# Shaping a nanobody against a bacterial flavodoxin-like protein

Target, a bacterial flavodoxin-like domain-containing protein: MKTAVIYYSRTGHSKRIAQAIGESLGVEPMNIKQKPKLSDVDLLFVVGGIYGGKSSPDLQSYMINVKNDQVNKAALVTSCMSKNTKQNEIRIVMKLNGIDVAEEEFICQGNFLFFGKGHPSDEDVNNAVAFANRMLAKQSMS

Starting nanobody (VHH): EVQLVESGGGVVQPGGSLRLSCVASRIIFRIDQMAWYRQTPGNQRDWLATITDSGRTFYADSVKGRFTVSRDNAKNTVYLQMNSLRPEDTALYYCRDPKNDYWGQGTLVTVSS

The two are predicted to dock like this:
């Protein structure tokens, strides 16, 4: 089973999450700004934040070009900038490209007690890693 | 060829503790990141915890607060400290190198009154 982790990060929060997932899975996370090429990926983790209620235009543009012959299944990991927001645009684009996107999406629900900053706490990062390992286990079951 | 070897399994009463060890068989192979899994009969292996090269740790919800993964780089060994053991923790426990996809043969832990 080949896994990959890609991210777009404006504030560093999605990068922290992607790095932790990559460390746990033994893969190097890839910044979409470097236009990485994906091939033969069985499970792709797409780590992104929500800015102004939407996924970044850069991430949307990158994902438009990712086809189902490059990636079989994907799971979305959404960093903690907004309560209960999802990468809806990314999900739509990937589904249109024929990629099987997991119904379960990790959404960071960290506590904002610290001056209202949307940061991934150590607990949020751990929970994202746990999500990634659960998705990997589900994929291995088939 | 690298072999991972688990040890430290045994029989323990509920509420008890055990410490598992995972070593690599080859001297020149340095353990990078290491993960612990467990398997009950008829089920797939469940991920429990990971420790990275830098010492960061991640835990499954089912074991968070009860299990602690640690490493001793001088001994090229990774440990799983299991506290407050419950009957549902009875399983075959494996260590895994996620980067190279190496698995150990497993060590049995039985939690029984």
């Amino acid at each position: 089973m080949k896994t990959a982790v890609i991210y777009y990060s404006r504030t560093g929060h999605s990068k922290r999450i992607a790095q932790a997932i990559g460390e746990s899975l033994g893969v190097e996370p890839m910044n979409i700004k470097q236009k990485p090429k994906l091939s033969d990926v069985d499970l792709l983790f797409v780590v992104g934040g929500i800015y102004g209620g939407k996924s970044s235009p850069d991430l949307q543009s990158y994902m438009i070009n990712v086809k189902n012959d490059q990636v079989n299944k994907a799971a979305l990991v959404t960093s903690c900038m907004s309560k209960n927001t999802k990468q809806n645009e990314i999900r739509i684009v990937m589904k249109l490209n024929g990629i099987d996107v997991a119904e379960e999406e990790f959404i960071c629900q960290g506590n904002f007690l610290f001056f209202g900053k949307g940061h991934p706490s150590d607990e949020d990062v751990n929970n994202a890693v746990a999500f990634a390992n659960r998705m990997l286990a589900k994929q291995s079951m088939s | 060829e690298v072999q991972l070897v688990e040890s430290g399994g045994g029989v323990v009463q509920p509420g008890g503790s055990l410490r598992l060890s995972c070593v690599a068989s080859r001297i020149i192979f340095r353990i990078d990141q290491m993960a612990w899994y467990r398997q009950t009969p008829g089920n797939q292996r469940d991920w429990l915890a990971t420790i990275t090269d830098s010492g960061r740790t991640f835990y499954a919800d089912s074991v968070k607060g009860r299990f602690t993964v640690s490493r001793d780089n001088a001994k090229n060994t990774v440990y799983l400290q299991m506290n407050s053991l419950r009957p549902e923790d009875t399983a075959l426990y494996y260590c895994r190198d996620p980067k190279n996809d190496y698995w150990g043969q497993g060590t049995l832990v039985t939690v029984s009154s």

The site is formed mainly by two helical stretches of the target, one bearing A20, E23, S24 and L25, the other running from E123 to M141. In the starting design, the binder's CDR2 loop lies against both, with further contacts from CDR3 and from framework residues Q44 and W47. Residues are numbered sequentially along each chain, not by an antibody scheme.

All structures here are computer models, and the effects on binding are predicted from them, not measured. Each variant is built on the best design so far and compared with it.

## CDR2 and neighbouring CDR1

Problem: What does R56→Y, in the binder's CDR2, do to the starting design?

Solution: It is predicted to be harmless, with about the same affinity, and is not kept. R56 only grazes target A20, E23 and V125, and the tyrosine makes no lasting contact. With so little to lose or gain, the position seems to matter little in this design.

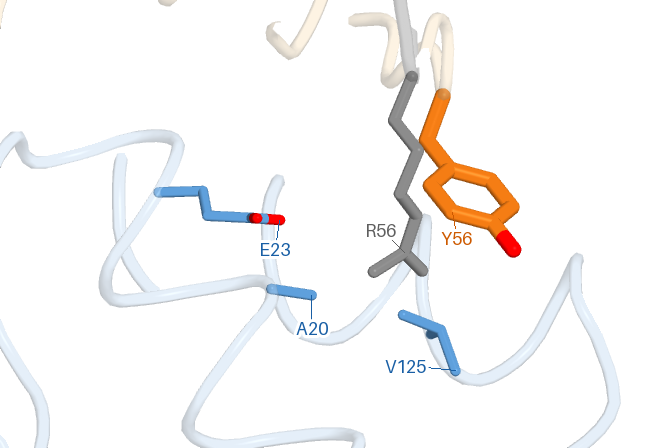
R56→Y beside target A20, E23 and V125, with the old side chain gray, the new one orange and target residues blue. These views use one predicted model apiece and draw its polar contacts as dashes; the text goes by what most predictions agree on, which may be fewer bonds.

Problem: How does F58→M, also in CDR2, affect binding?

Solution: The variant is predicted to bind far more weakly and is dropped. Binder F58 rests on target A20 and V129, bridging the two helices, whereas the methionine variant cannot be placed reliably on the target. Methionine is hydrophobic too, but a flexible chain is probably a poor substitute for a broad, rigid ring.

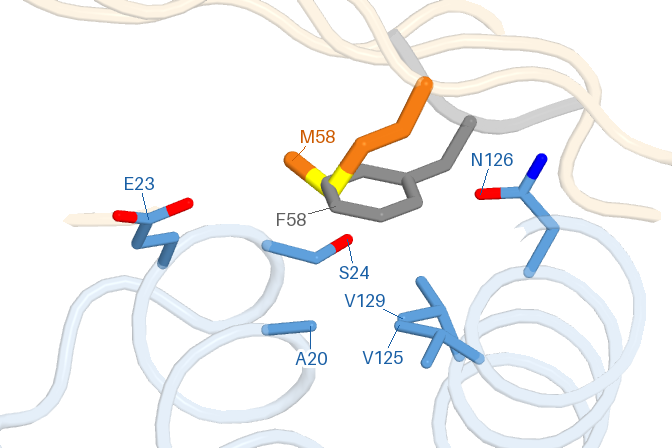
F58→M among target residues including A20, V125, N126 and V129.

Problem: What follows from Q33→N in CDR1?

Solution: Predicted affinity is much higher, and this becomes the best design so far. Binder Q33 merely brushes target E23 and G26. N33 sits against E23 and hydrogen-bonds to its backbone. Asparagine has the same amide as glutamine on a chain one carbon shorter, which apparently puts that group at a better distance.

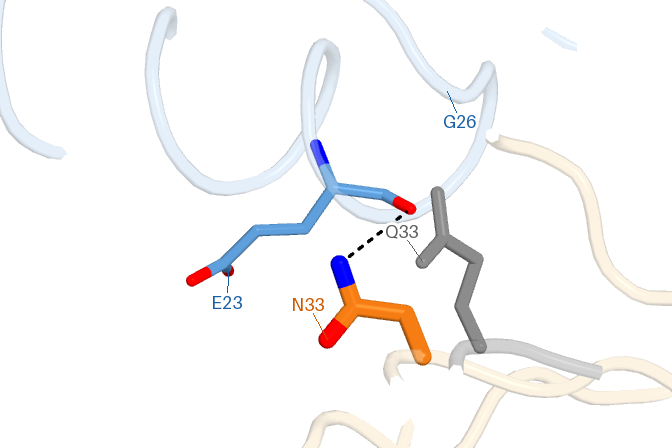
Q33→N next to target E23 and G26.

Problem: With N33 in place, how does the CDR2 pair T50→L/R56→Y fare?

Solution: It is expected to be a far weaker binder and is set aside. Binder T50 nestles against target S24 and hydrogen-bonds to it, a bond that a leucine side chain cannot form. The nanobody docks differently, with L50 against target K95, away from the original site. Neither R56 nor Y56 holds a steady contact. Suspicion therefore falls on position 50, though the pair does not isolate it.

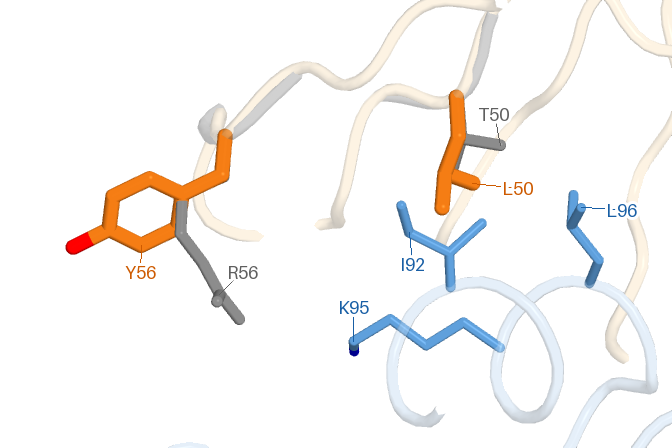
T50→L/R56→Y with target I92, K95 and L96, the earlier binder superimposed on the variant's pose.

Problem: What is the effect of F58→V in CDR2?

Solution: This substitution is predicted to be very harmful, so F58 stays. The binder's ring now covers target A20, V125, N126 and V129, and with valine the modelled complex becomes uncertain. A short, branched side chain probably cannot span this patch.

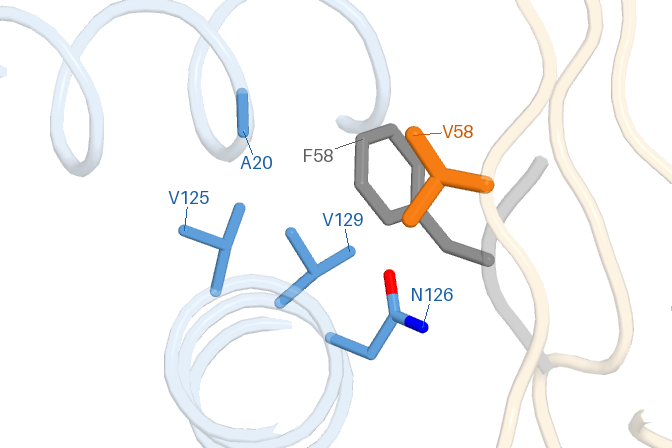
F58→V facing target A20, V125, N126 and V129.

## The contacts around target S24

Problem: What happens with T50→Q/P98→N, which alters CDR2 and CDR3 together?

Solution: Predicted affinity is far lower, and neither substitution is kept. Binder T50 and P98 both lie against target S24, with T50 also supplying a hydrogen bond. The variant has no dependable placement. Glutamine may be too long, and losing proline may loosen CDR3, but the two effects cannot be separated.

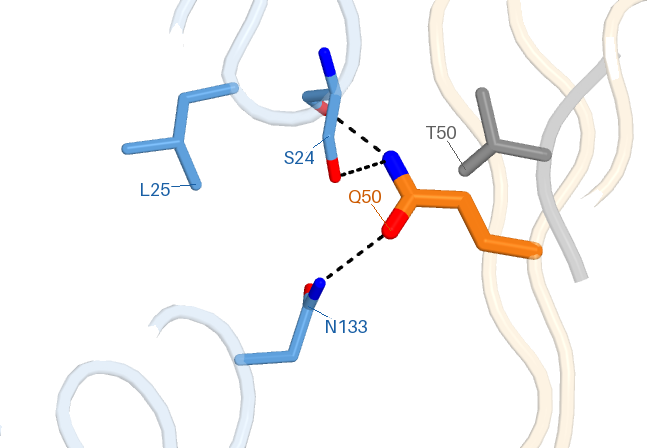
T50→Q, one substitution of the pair, near target S24, L25 and N133.

## CDR2 across the two helices

Problem: What comes of exchanging neighbouring CDR2 aromatics, F58→Y/Y59→F?

Solution: The variant is predicted to bind more tightly and becomes the best design so far. Binder Y58 keeps a ring on target A20, N126 and V129 and adds a hydrogen bond to E23. F59 retains the bond to target N126, which uses the binder's backbone and needs no hydroxyl. Elsewhere, binder Q44 gains a hydrogen bond to the backbone of target A137, while binder P98 loses contact with target S24. The new hydroxyl at 58 is a plausible contributor, but neither substitution is tested alone.

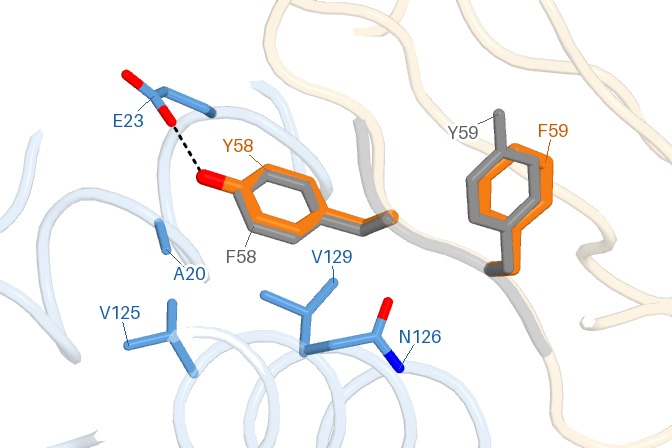
F58→Y/Y59→F with target A20, E23, V125, N126 and V129.

Problem: On the design carrying N33, Y58 and F59, what does T52→K/Y58→M do?

Solution: A much weaker binder is expected, and the pair is rejected. Binder T52 leans on target E23, while Y58 provides its ring and its hydrogen bond to E23. No convincing binding arrangement emerges for the variant. Lysine might seem a good partner for glutamate, but its effect cannot be read here, since methionine at 58 was already very damaging alone in the starting design.

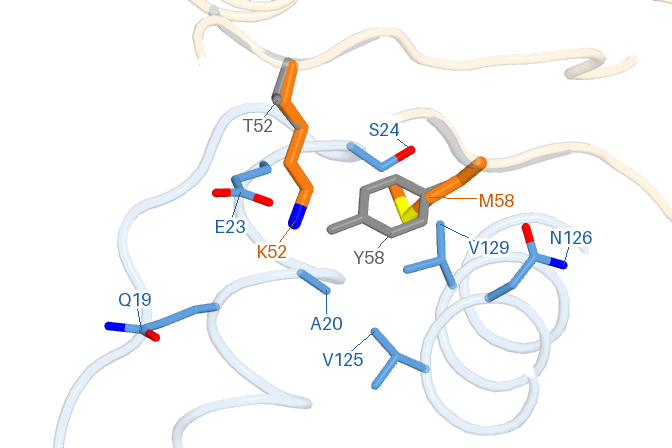
T52→K/Y58→M laid onto the earlier design's pose, with target residues including A20, E23 and V129.

Problem: How does the CDR2 substitution Y58→L compare?

Solution: It is predicted to bind far more weakly, so Y58 remains. Leucine only skims target A20, E23, N126 and V129, where tyrosine made close contact. Binder N33 no longer rests on target E23, and binder Q44 loses its bond to target A137. Binder Y37 gains contact and a hydrogen bond with target N133, but binder D61 comes close to the similarly negative target E123. Together with methionine and valine, this suggests that position 58 needs a ring's shape as well as hydrophobicity.

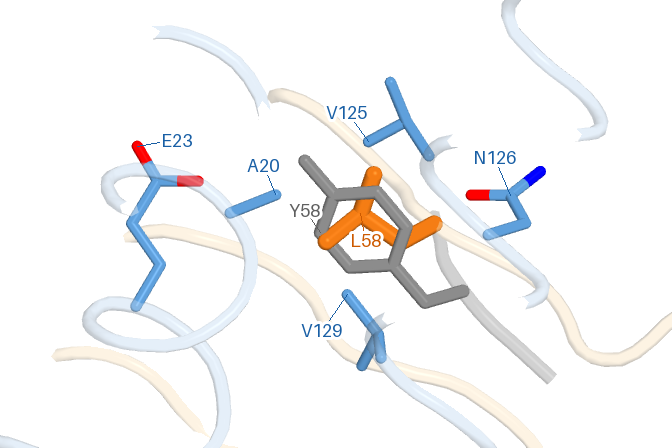
Y58→L opposite target A20, E23, V125, N126 and V129.

Problem: What is the result of Y58→E/F59→V in CDR2?

Solution: The pair is predicted to be severely harmful and is discarded. The variant's position on the target is too uncertain to show what replaces the contacts of binder Y58 and F59. Glutamate at 58 would put a negative charge on a largely nonpolar patch beside target E23, a likely liability, though valine may contribute too.

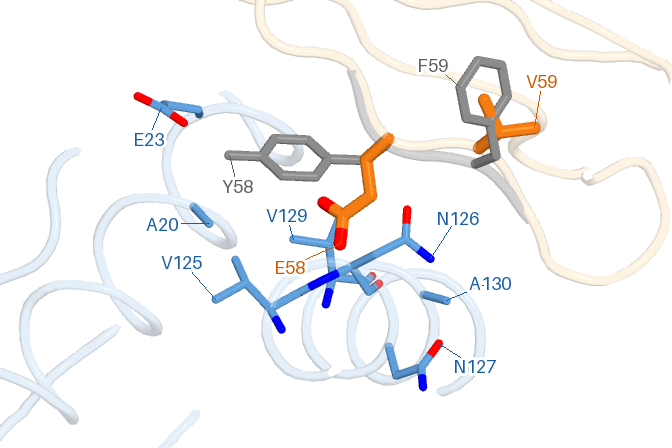
Y58→E/F59→V laid onto the earlier design's pose, with target residues including A20, E23, N126 and V129.

Problem: What does R56→Y do in the present design?

Solution: This time predicted affinity is lower, and R56 is retained. The binder's arginine now forms a salt bridge with target E23. Tyrosine has no positive charge and finds no stable contact, and the hydrogen bond from binder Y58 to E23 disappears as well. A substitution that was harmless at the start has become costly, presumably because the arginine has acquired a role.

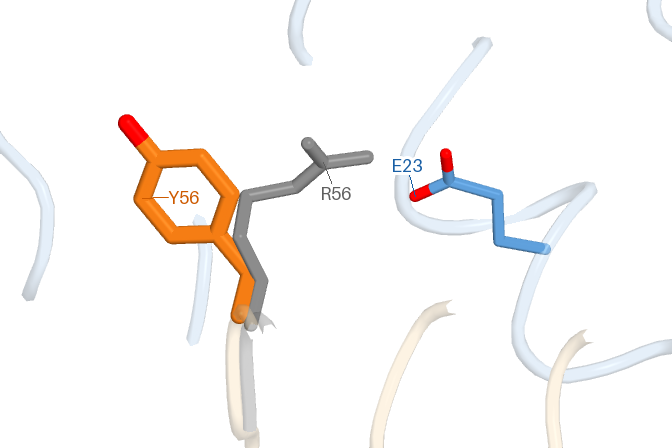
R56→Y beside target E23.

Problem: How does the binder respond to Y58→S/F59→W?

Solution: It is expected to be a much weaker binder, and the pair is not adopted. Binder S58 reaches only target V129, giving up the contacts with A20 and N126 and the bond to E23. W59 preserves the backbone bond to target N126. The visible losses are at 58, suggesting that a hydroxyl is little use without the ring that carries it, although a cost from tryptophan is not excluded.

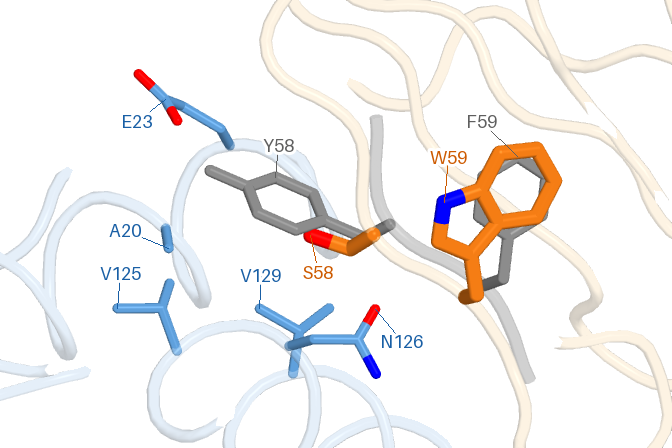
Y58→S/F59→W with target A20, E23, V125, N126 and V129.

## The loops around target E23 to G26

Problem: What does the CDR3 charge reversal K99→E do?

Solution: The variant is predicted to bind much more weakly, and K99 stays. The binder's lysine makes only glancing contact with target G26, yet the glutamate variant cannot be docked with confidence. The contacts do not explain so large an effect. Repulsion from the acidic target E23 or a change in loop shape are possibilities.

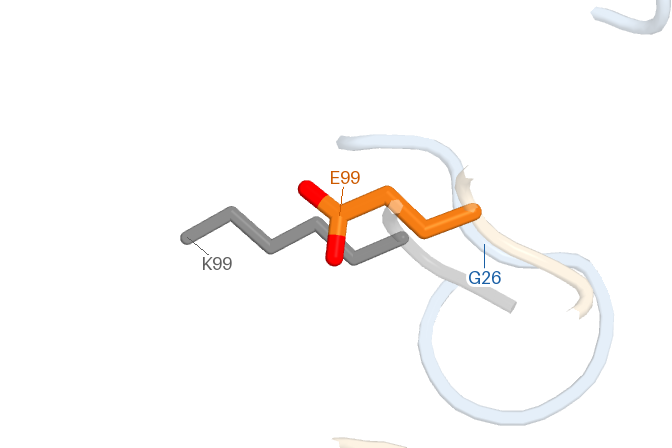
K99→E near target G26.

Problem: What is the effect of T52→A in CDR2?

Solution: It is predicted to be helpful, making this the best design so far. Threonine and alanine both rest against target E23, so the contacts alone do not account for the gain. A smaller side chain may leave more room for E23 to meet binder N33, R56 and Y58.

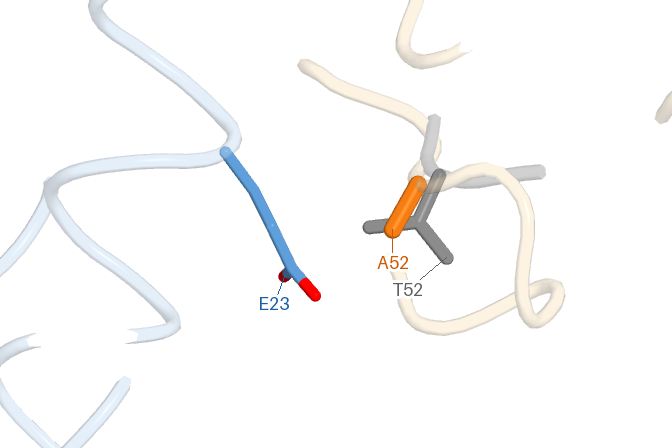
T52→A against target E23.

Problem: With A52 carried forward, what does P98→H in CDR3 do?

Solution: Predicted affinity is much lower, so the proline is kept. Binder P98 is again in contact with target S24 in this design. Histidine instead hydrogen-bonds to the S24 backbone and lies against target L25. Binder Q44 gains contact with target M141, and binder S54 bonds to target E23, but binder W47 loses a hydrogen bond to S24. The new contacts apparently do not make up for that bond and for proline's compact, rigid fit.

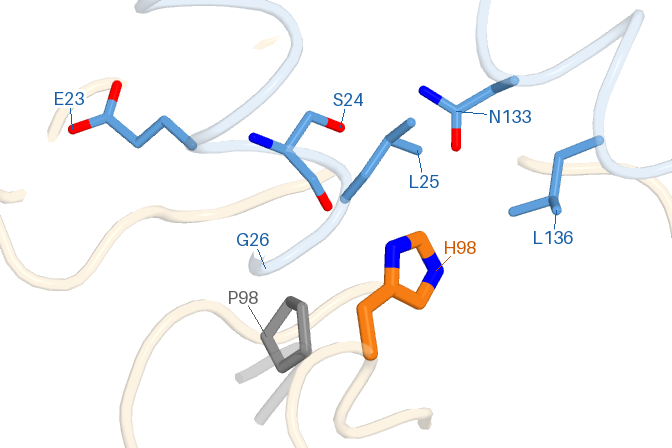
P98→H among target residues including S24, L25 and G26.

Problem: How does T50→N/P98→L, spanning CDR2 and CDR3, fare?

Solution: This pair is predicted to be strongly harmful and is left out. Binder N50 hydrogen-bonds to target S24, including its backbone, and to N133, while binder L98 meets target L25 instead of S24. The nanobody shifts, bringing its N33, Y37 and R45 against target G26, A137 and M141, respectively. In exchange, binder N33 comes off target E23, Y58 comes off target A20, and W47 loses its bond to target S24. Either substitution could drive the shift, and the added hydrogen bonds seem not to offset it.

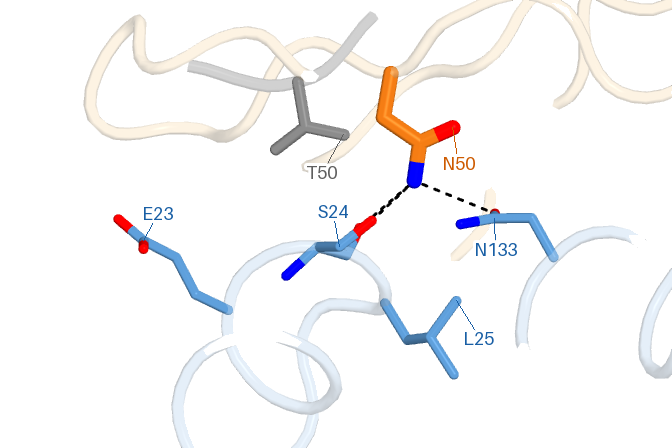
T50→N, one substitution of the pair, with target E23, S24, L25 and N133.

## The resulting interface

The best design overall carries Q33→N/T52→A/F58→Y/Y59→F. It is predicted to bind far more tightly than the starting nanobody, and its interface is modelled with confidence.

Its sequence: EVQLVESGGGVVQPGGSLRLSCVASRIIFRIDNMAWYRQTPGNQRDWLATIADSGRTYFADSVKGRFTVSRDNAKNTVYLQMNSLRPEDTALYYCRDPKNDYWGQGTLVTVSS

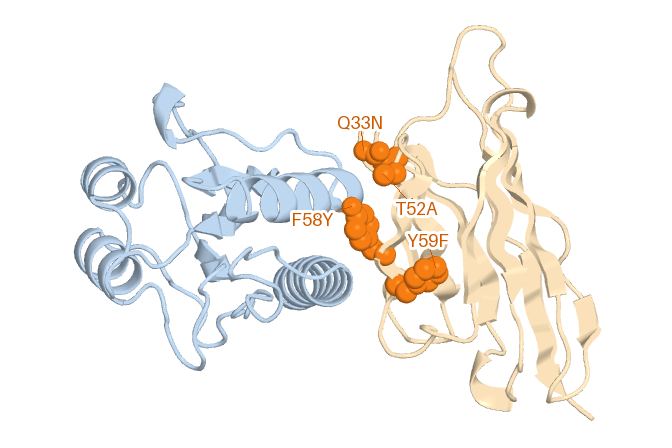
The whole final complex, with the target pale blue, the binder pale orange and side chains that differ from the start as orange spheres.

## What this target wants from a binder

The predictions favor an aromatic ring at binder position 58, spanning target A20 and V129, with tyrosine also able to bond to target E23. That glutamate is the polar hub of the site. Around it, the binder does best with a short amide at 33 to reach its backbone, a small alanine at 52 and a positive arginine at 56 for a salt bridge.

At target S24, the favored arrangement is the binder's small, hydrogen-bonding T50, compact P98 and framework W47, although position 50 was only changed in pairs. On the other helix, W47 covers target V129, A130 and N133, and binder K64 forms a salt bridge with target E123. These two framework residues were not varied. Binder position 59 bonds to target N126 through its backbone, which tyrosine, phenylalanine and tryptophan all allow.

The predictions argue against non-aromatic residues at binder position 58, replacing P98, putting glutamate at 99, and removing R56 once it pairs with target E23. They also caution against new hydrogen bonds that come at the expense of the existing fit around target A20, E23 and S24.